Engineer: The target is the bacterial glycine cleavage system H protein.

Target sequence: MDLSTLKFTKTHEWISVSADGAGALVGISDYAQESLGDVTYVELPKPGKAMKQGDVLATVESVKAASDIFAPAAGTVEAVNDVLTGTPEVINASPYEEGWICRLTLDAGSMEAALASGSLMDAAAYGEFCKGLSE

Starting minibinder: GREEEIIERLKELQARYLELERRMKRGEGDSEEIERELKAVERQIRDLYIELRKINPKVYRKVMREHHKEAKKI

Modelled complex:
Amino acid sequence: MDLSTLKFTKTHEWISVSADGAGALVGISDYAQESLGDVTYVELPKPGKAMKQGDVLATVESVKAASDIFAPAAGTVEAVNDVLTGTPEVINASPYEEGWICRLTLDAGSMEAALASGSLMDAAAYGEFCKGLSE
Amino acid sequence: GREEEIIERLKELQARYLELERRMKRGEGDSEEIERELKAVERQIRDLYIELRKINPKVYRKVMREHHKEAKKI
Repeated sequence: MDLSTLKFTKTHEWISVSADGAGALVGISDYAQESLGDVTYVELPKPGKAMKQGDVLATVESVKAASDIFAPAAGTVEAVNDVLTGTPEVINASPYEEGWICRLTLDAGSMEAALASGSLMDAAAYGEFCKGLSE
Repeated sequence: GREEEIIERLKELQARYLELERRMKRGEGDSEEIERELKAVERQIRDLYIELRKINPKVYRKVMREHHKEAKKI
């Protein structure tokens, strides 16, 4: 996956829009998985669930923390990564590839709305954002 | 039974986890060795959480939340 094409949120979700613009993959960034530590469980959404931008899409639990994962854009859950049910540590090993969480069918205009909201950053901006979070 | 054994082992591992985290934050000892031991302890906790969740998900959630609260204090 070409990371330079991803959009990121302040809560560390990434979204990868499909070539035809109708779908997207969603996951958490390398920064997020590092902060969480070893992931022990992922509460995945049910396929068919409709999401508004900012709705809780999933919850990721680790040894040291649990975090809600918010939908970066409006859409309907098309599929979830069933590998995470048995092997949640894939999120730690491959947050941008095998560790995807869910695939959305995007509502018409939802990416445009999400971009216009100012909630999404490209990879360069996200990198700078994360530098500002350093303890 | 097995549930109680897991809870006892998790208590031991959590205490070790907190001690190692405290040392890391204070810069005490060999940081590479401490990080290696932390990862080993975290994996053991992870495996026991997985098993406990299968046996009794309510108890798992209670134990996990208590451990997260303890970790935030350091």

Analyst: All structures and changes in binding here are computed predictions, unconfirmed by measurement.

Engineer: What does A71L do in the binder's third helix?

Analyst: It ranks higher than the starting design and becomes the current lead. Ala71 has no lasting contact with the target, whereas leucine reaches target Lys64, probably using the hydrocarbon stretch of the lysine as a packing surface. The binder's Glu42 also gains a hydrogen bond to the backbone of target Asp38, and its Arg46 settles against that aspartate.

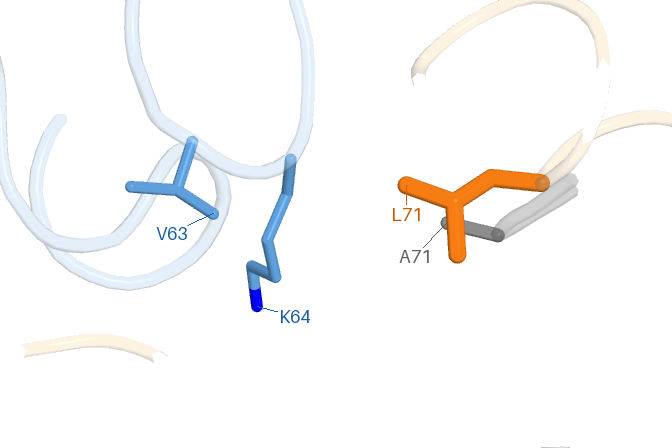
A71L near target Val63 and Lys64, with the old side chain gray, the new one orange and target residues blue. Each close-up shows one of several predicted models, with close polar atoms joined by dashes; the text follows the consensus of the predictions, so the two can differ.

Engineer: And M64L, in the same helix?

Analyst: That gives a far better predicted binder, so it carries forward. Both side chains rest against target Glu61. Binder Tyr60 now leans on that glutamate too, while binder Arg53 loses its hydrogen bond to the backbone of target Thr40. The less flexible leucine may fit more snugly, but the contacts alone don't explain so large a gain.

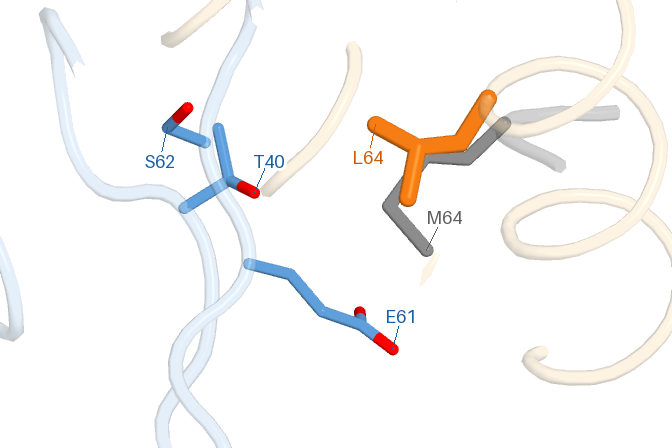
M64L with target Thr40, Glu61 and Ser62.

Engineer: How does I45V fare in the second helix?

Analyst: It ranks far lower than the current lead. Ile45 sits against target Val63, and with valine there is no reliable prediction of how the binder docks. Being one carbon shorter, valine may leave this hydrophobic contact underfilled.

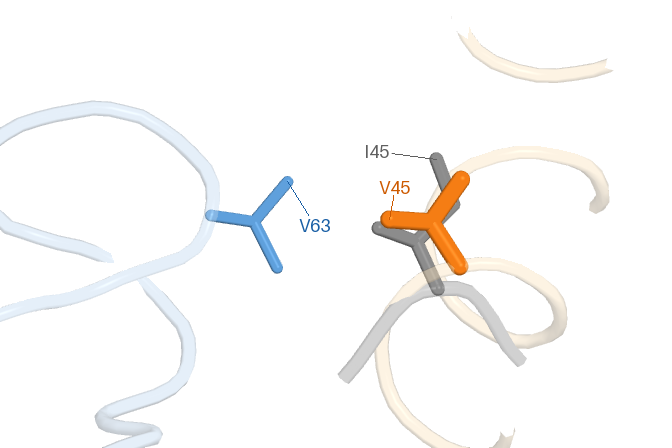
I45V beside target Val63.

Engineer: What about H68Q, in the third helix?

Analyst: The variant is a much poorer predicted binder. His68 hydrogen-bonds to the target backbone at Ser62, Val63 and Ala65, and lies against Lys64 and Ala65. Glutamine still touches Ala65 but bonds to the backbone of Ala66 instead. The binder shifts, making new contacts with target Val63 and Lys64 and losing others with Asp38 and Thr40. The rigid histidine ring seems to hold its polar atoms where this loop needs them.

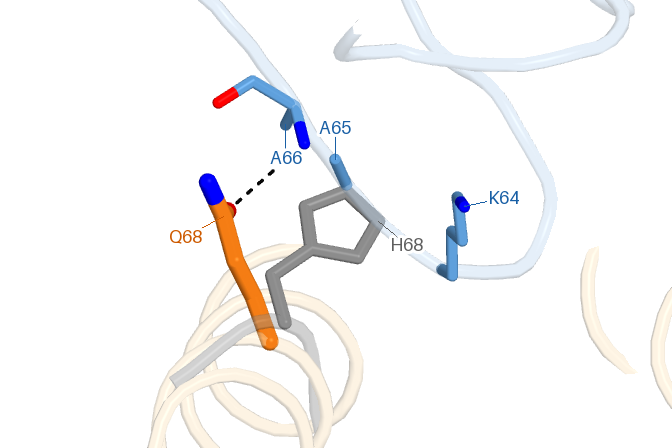
H68Q with target Lys64, Ala65 and Ala66, the old binder laid onto the new pose.

Engineer: What happens with R46H, in the second helix?

Analyst: It ranks far worse. Arg46 forms a salt bridge with target Asp38 and lies against both it and Thr40. Histidine, shorter and mostly uncharged, stays in touch with both but makes no salt bridge, which is the likely cost. Contacts rearrange elsewhere too, with binder Tyr60 letting go of target Glu61.

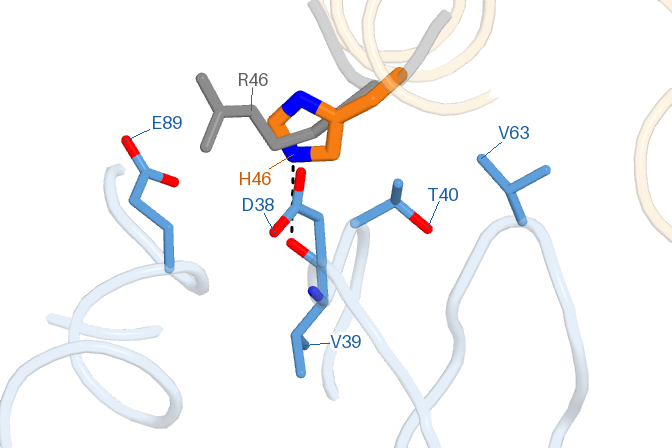
R46H with target Asp38, Val39, Thr40, Val63 and Glu89.

Engineer: Binder Glu42 is close to a like charge, target Asp38. What does E42I do?

Analyst: The design ranks much lower, and its placement on the target becomes uncertain. Despite the nearby negative charge, Glu42 hydrogen-bonds to the Asp38 backbone and nestles against target Asp38 and Val63. Isoleucine's side chain cannot make that bond, which may outweigh any relief from repulsion.

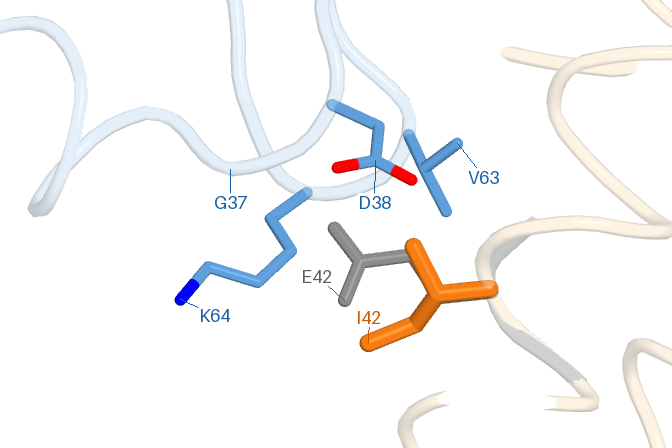
E42I laid onto the earlier pose, with target Gly37, Asp38, Val63 and Lys64.

Engineer: And its neighbor in the binder, with R43K?

Analyst: This is a far poorer predicted binder. Arg43 only grazes target Asp38, and lysine makes no persistent contact. Binder Glu42 loses its bond to the Asp38 backbone, so the effect may be indirect, though Arg43's own contact hardly accounts for it.

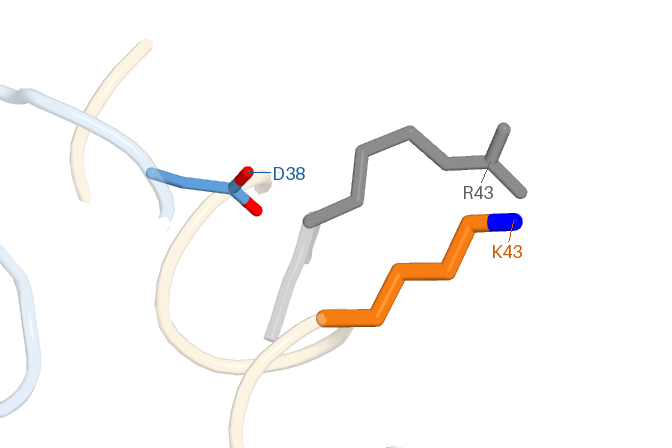
R43K near target Asp38.

Engineer: How does R46K compare with the current lead?

Analyst: It ranks far worse. Lysine keeps the positive charge and the contact with target Thr40, but loses both the packing and the salt bridge with Asp38. Binder Tyr60 also drops its hydrogen bond to Thr40. Charge alone appears insufficient without arginine's reach and broad guanidinium group.

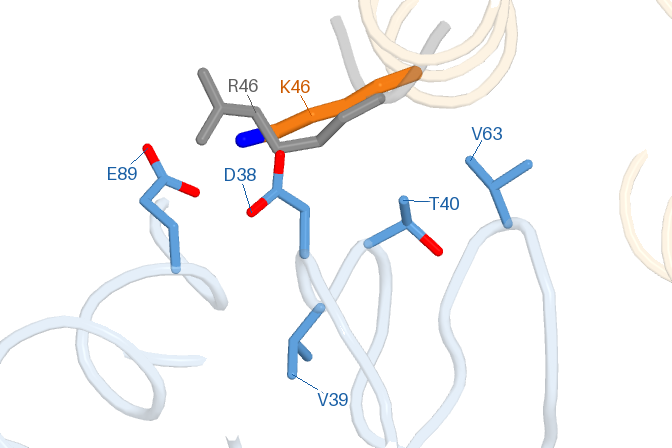
R46K with target Asp38, Val39, Thr40, Val63 and Glu89.

Engineer: What does I45L give?

Analyst: A better predicted binder, which takes over as the current lead. Leucine meets target Val63 as isoleucine does. Around it, binder Tyr17 gains contact with target Lys64, Arg53 regains its bond to the target's Thr40 backbone, and Tyr60 rests against that threonine. Leucine keeps the bulk that valine lacks, and its different branching may seat the helices better.

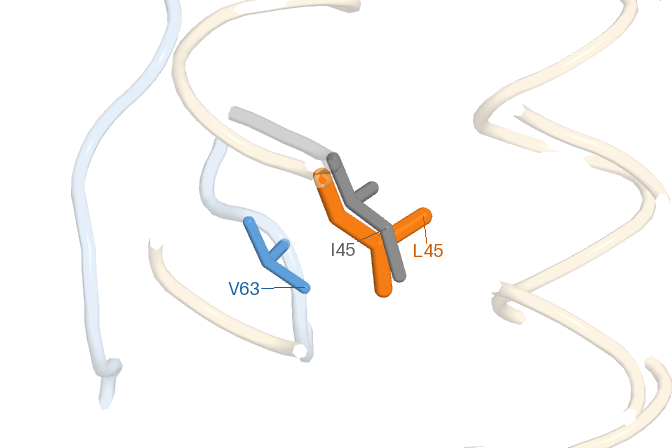
I45L beside target Val63.

Engineer: What about S31R, in the second helix?

Analyst: It ranks about the same, so the current lead stays. Neither serine nor arginine holds a contact with the target, and the added charge has no evident partner there.

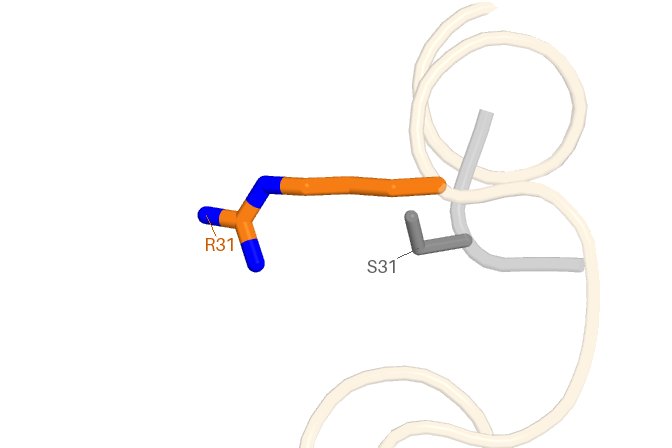
S31R, with no target residue close enough to draw.

Engineer: And V41T, further along that helix?

Analyst: The ranking is essentially unchanged, and valine stays. Threonine has a similar shape with a hydroxyl replacing a methyl, and neither residue engages the target.

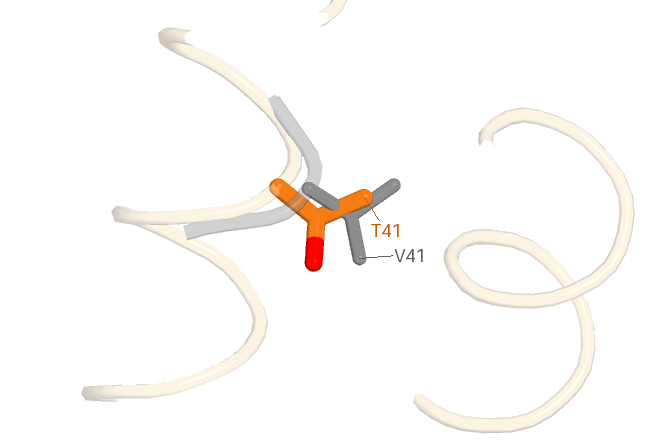
V41T, with no target residue within drawing range.

Engineer: What does R46K do now that the binder has Leu45?

Analyst: Again it ranks far lower. Lysine does touch target Asp38 in this trial, but lacks arginine's salt bridge. Binder Glu42 loses its hold on Asp38, and binder Tyr17 leaves target Lys64. Every replacement at position 46 lacks that salt bridge, which suggests it matters more than simple contact.

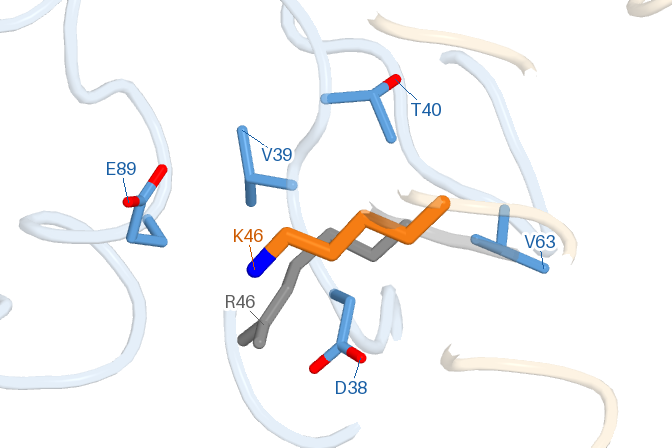
R46K in the Leu45 design, with target Asp38, Val39, Thr40, Val63 and Glu89.

Engineer: How about R61M, in the third helix?

Analyst: It makes a much poorer predicted binder. In the current lead, binder Arg61 forms a salt bridge with target Glu61. Uncharged methionine cannot, and finds no stable contact. Binder Arg53 also loses its bond to target Thr40, and binder Tyr60 parts from target Tyr41, so the charge pair may steady the surrounding interface.

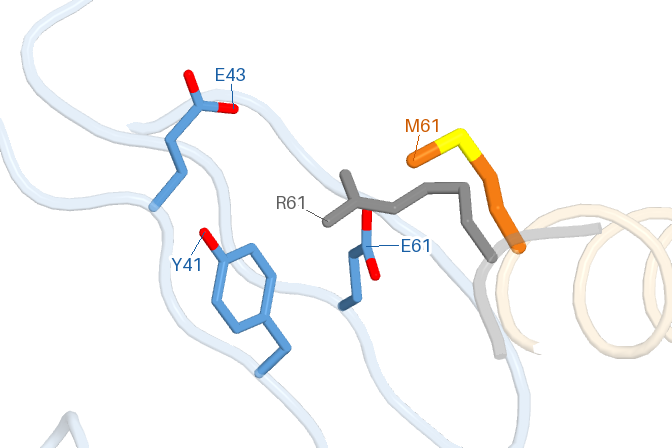
R61M with target Tyr41, Glu43 and Glu61.

Engineer: And K69R, in the same helix?

Analyst: It ranks about level with the current lead and isn't kept. Although it is next to binder His68, neither side chain makes sustained contact with the target.

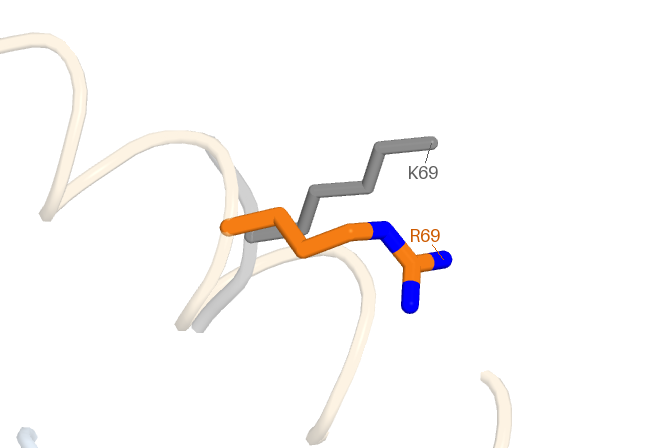
K69R, with no target residue near enough to show.

Engineer: What comes of L71V?

Analyst: The variant ranks far worse. Leu71 lies against target Lys64, which valine only brushes. Binder Tyr17 loses Lys64 as well, and binder His68 loses its bond to the backbone of target Val63. Like the original alanine, valine is probably too short, and its branching close to the backbone also suits a helix less well.

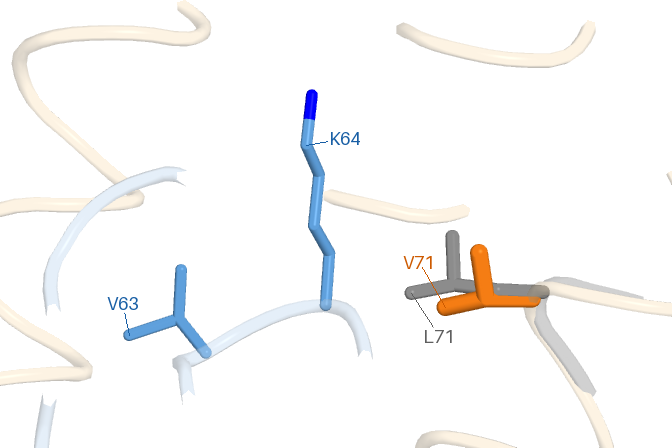
L71V near target Val63 and Lys64.

Engineer: What about K11R, in the first helix?

Analyst: It ranks much the same, leaving the current lead in place. The charge is preserved, and neither residue has a regular partner on the target.

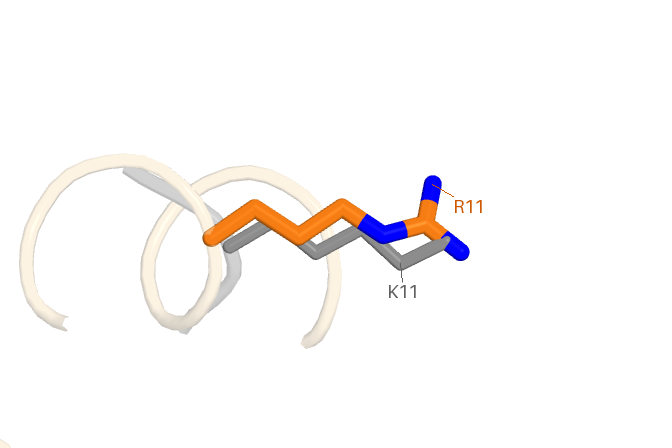
K11R, with no target residue close enough to appear.

Engineer: Which design is best overall?

Analyst: The one carrying the mutations A71L, M64L and I45L. It is a far better predicted binder than the start, and its interface is modelled with confidence.

Final sequence: GREEEIIERLKELQARYLELERRMKRGEGDSEEIERELKAVERQLRDLYIELRKINPKVYRKVLREHHKELKKI

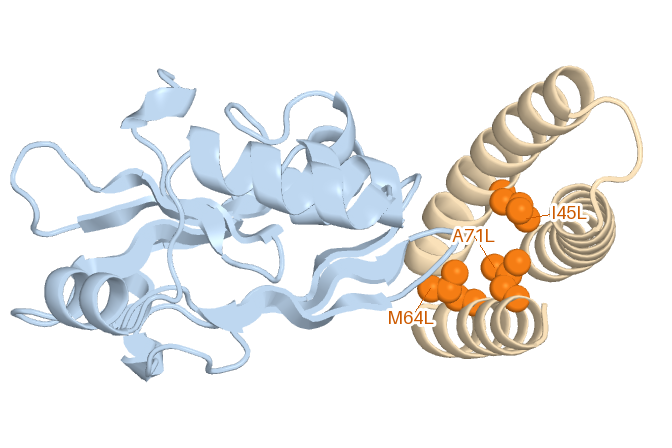
The final complex, with the target pale blue, the binder pale orange and side chains that differ from the start as orange spheres.

Engineer: So what does this target want from a binder?

Analyst: The predictions favor leucine at binder positions 45, 64 and 71, against target Val63, Glu61 and Lys64 respectively. They favor arginine at 46 and 61, pairing with target Asp38 and Glu61, and keeping Arg43 at the edge. Backbone hydrogen bonds appear important too, from binder Glu42 to target Asp38 and from binder His68 to the target's Ser62, Val63 and Ala65. Binder Tyr17, Tyr49, Ile50, Arg53 and Tyr60 complete the modelled interface, mostly around target Thr40, though no trial changes them.

The predictions disfavor shrinking the side chains at 45 or 71, replacing His68 with glutamine, and treating lysine as interchangeable with arginine near target Asp38. They also warn against removing a like charge that makes a useful hydrogen bond. The mutations tried away from the interface, at 11, 31, 41 and 69, make little predicted difference.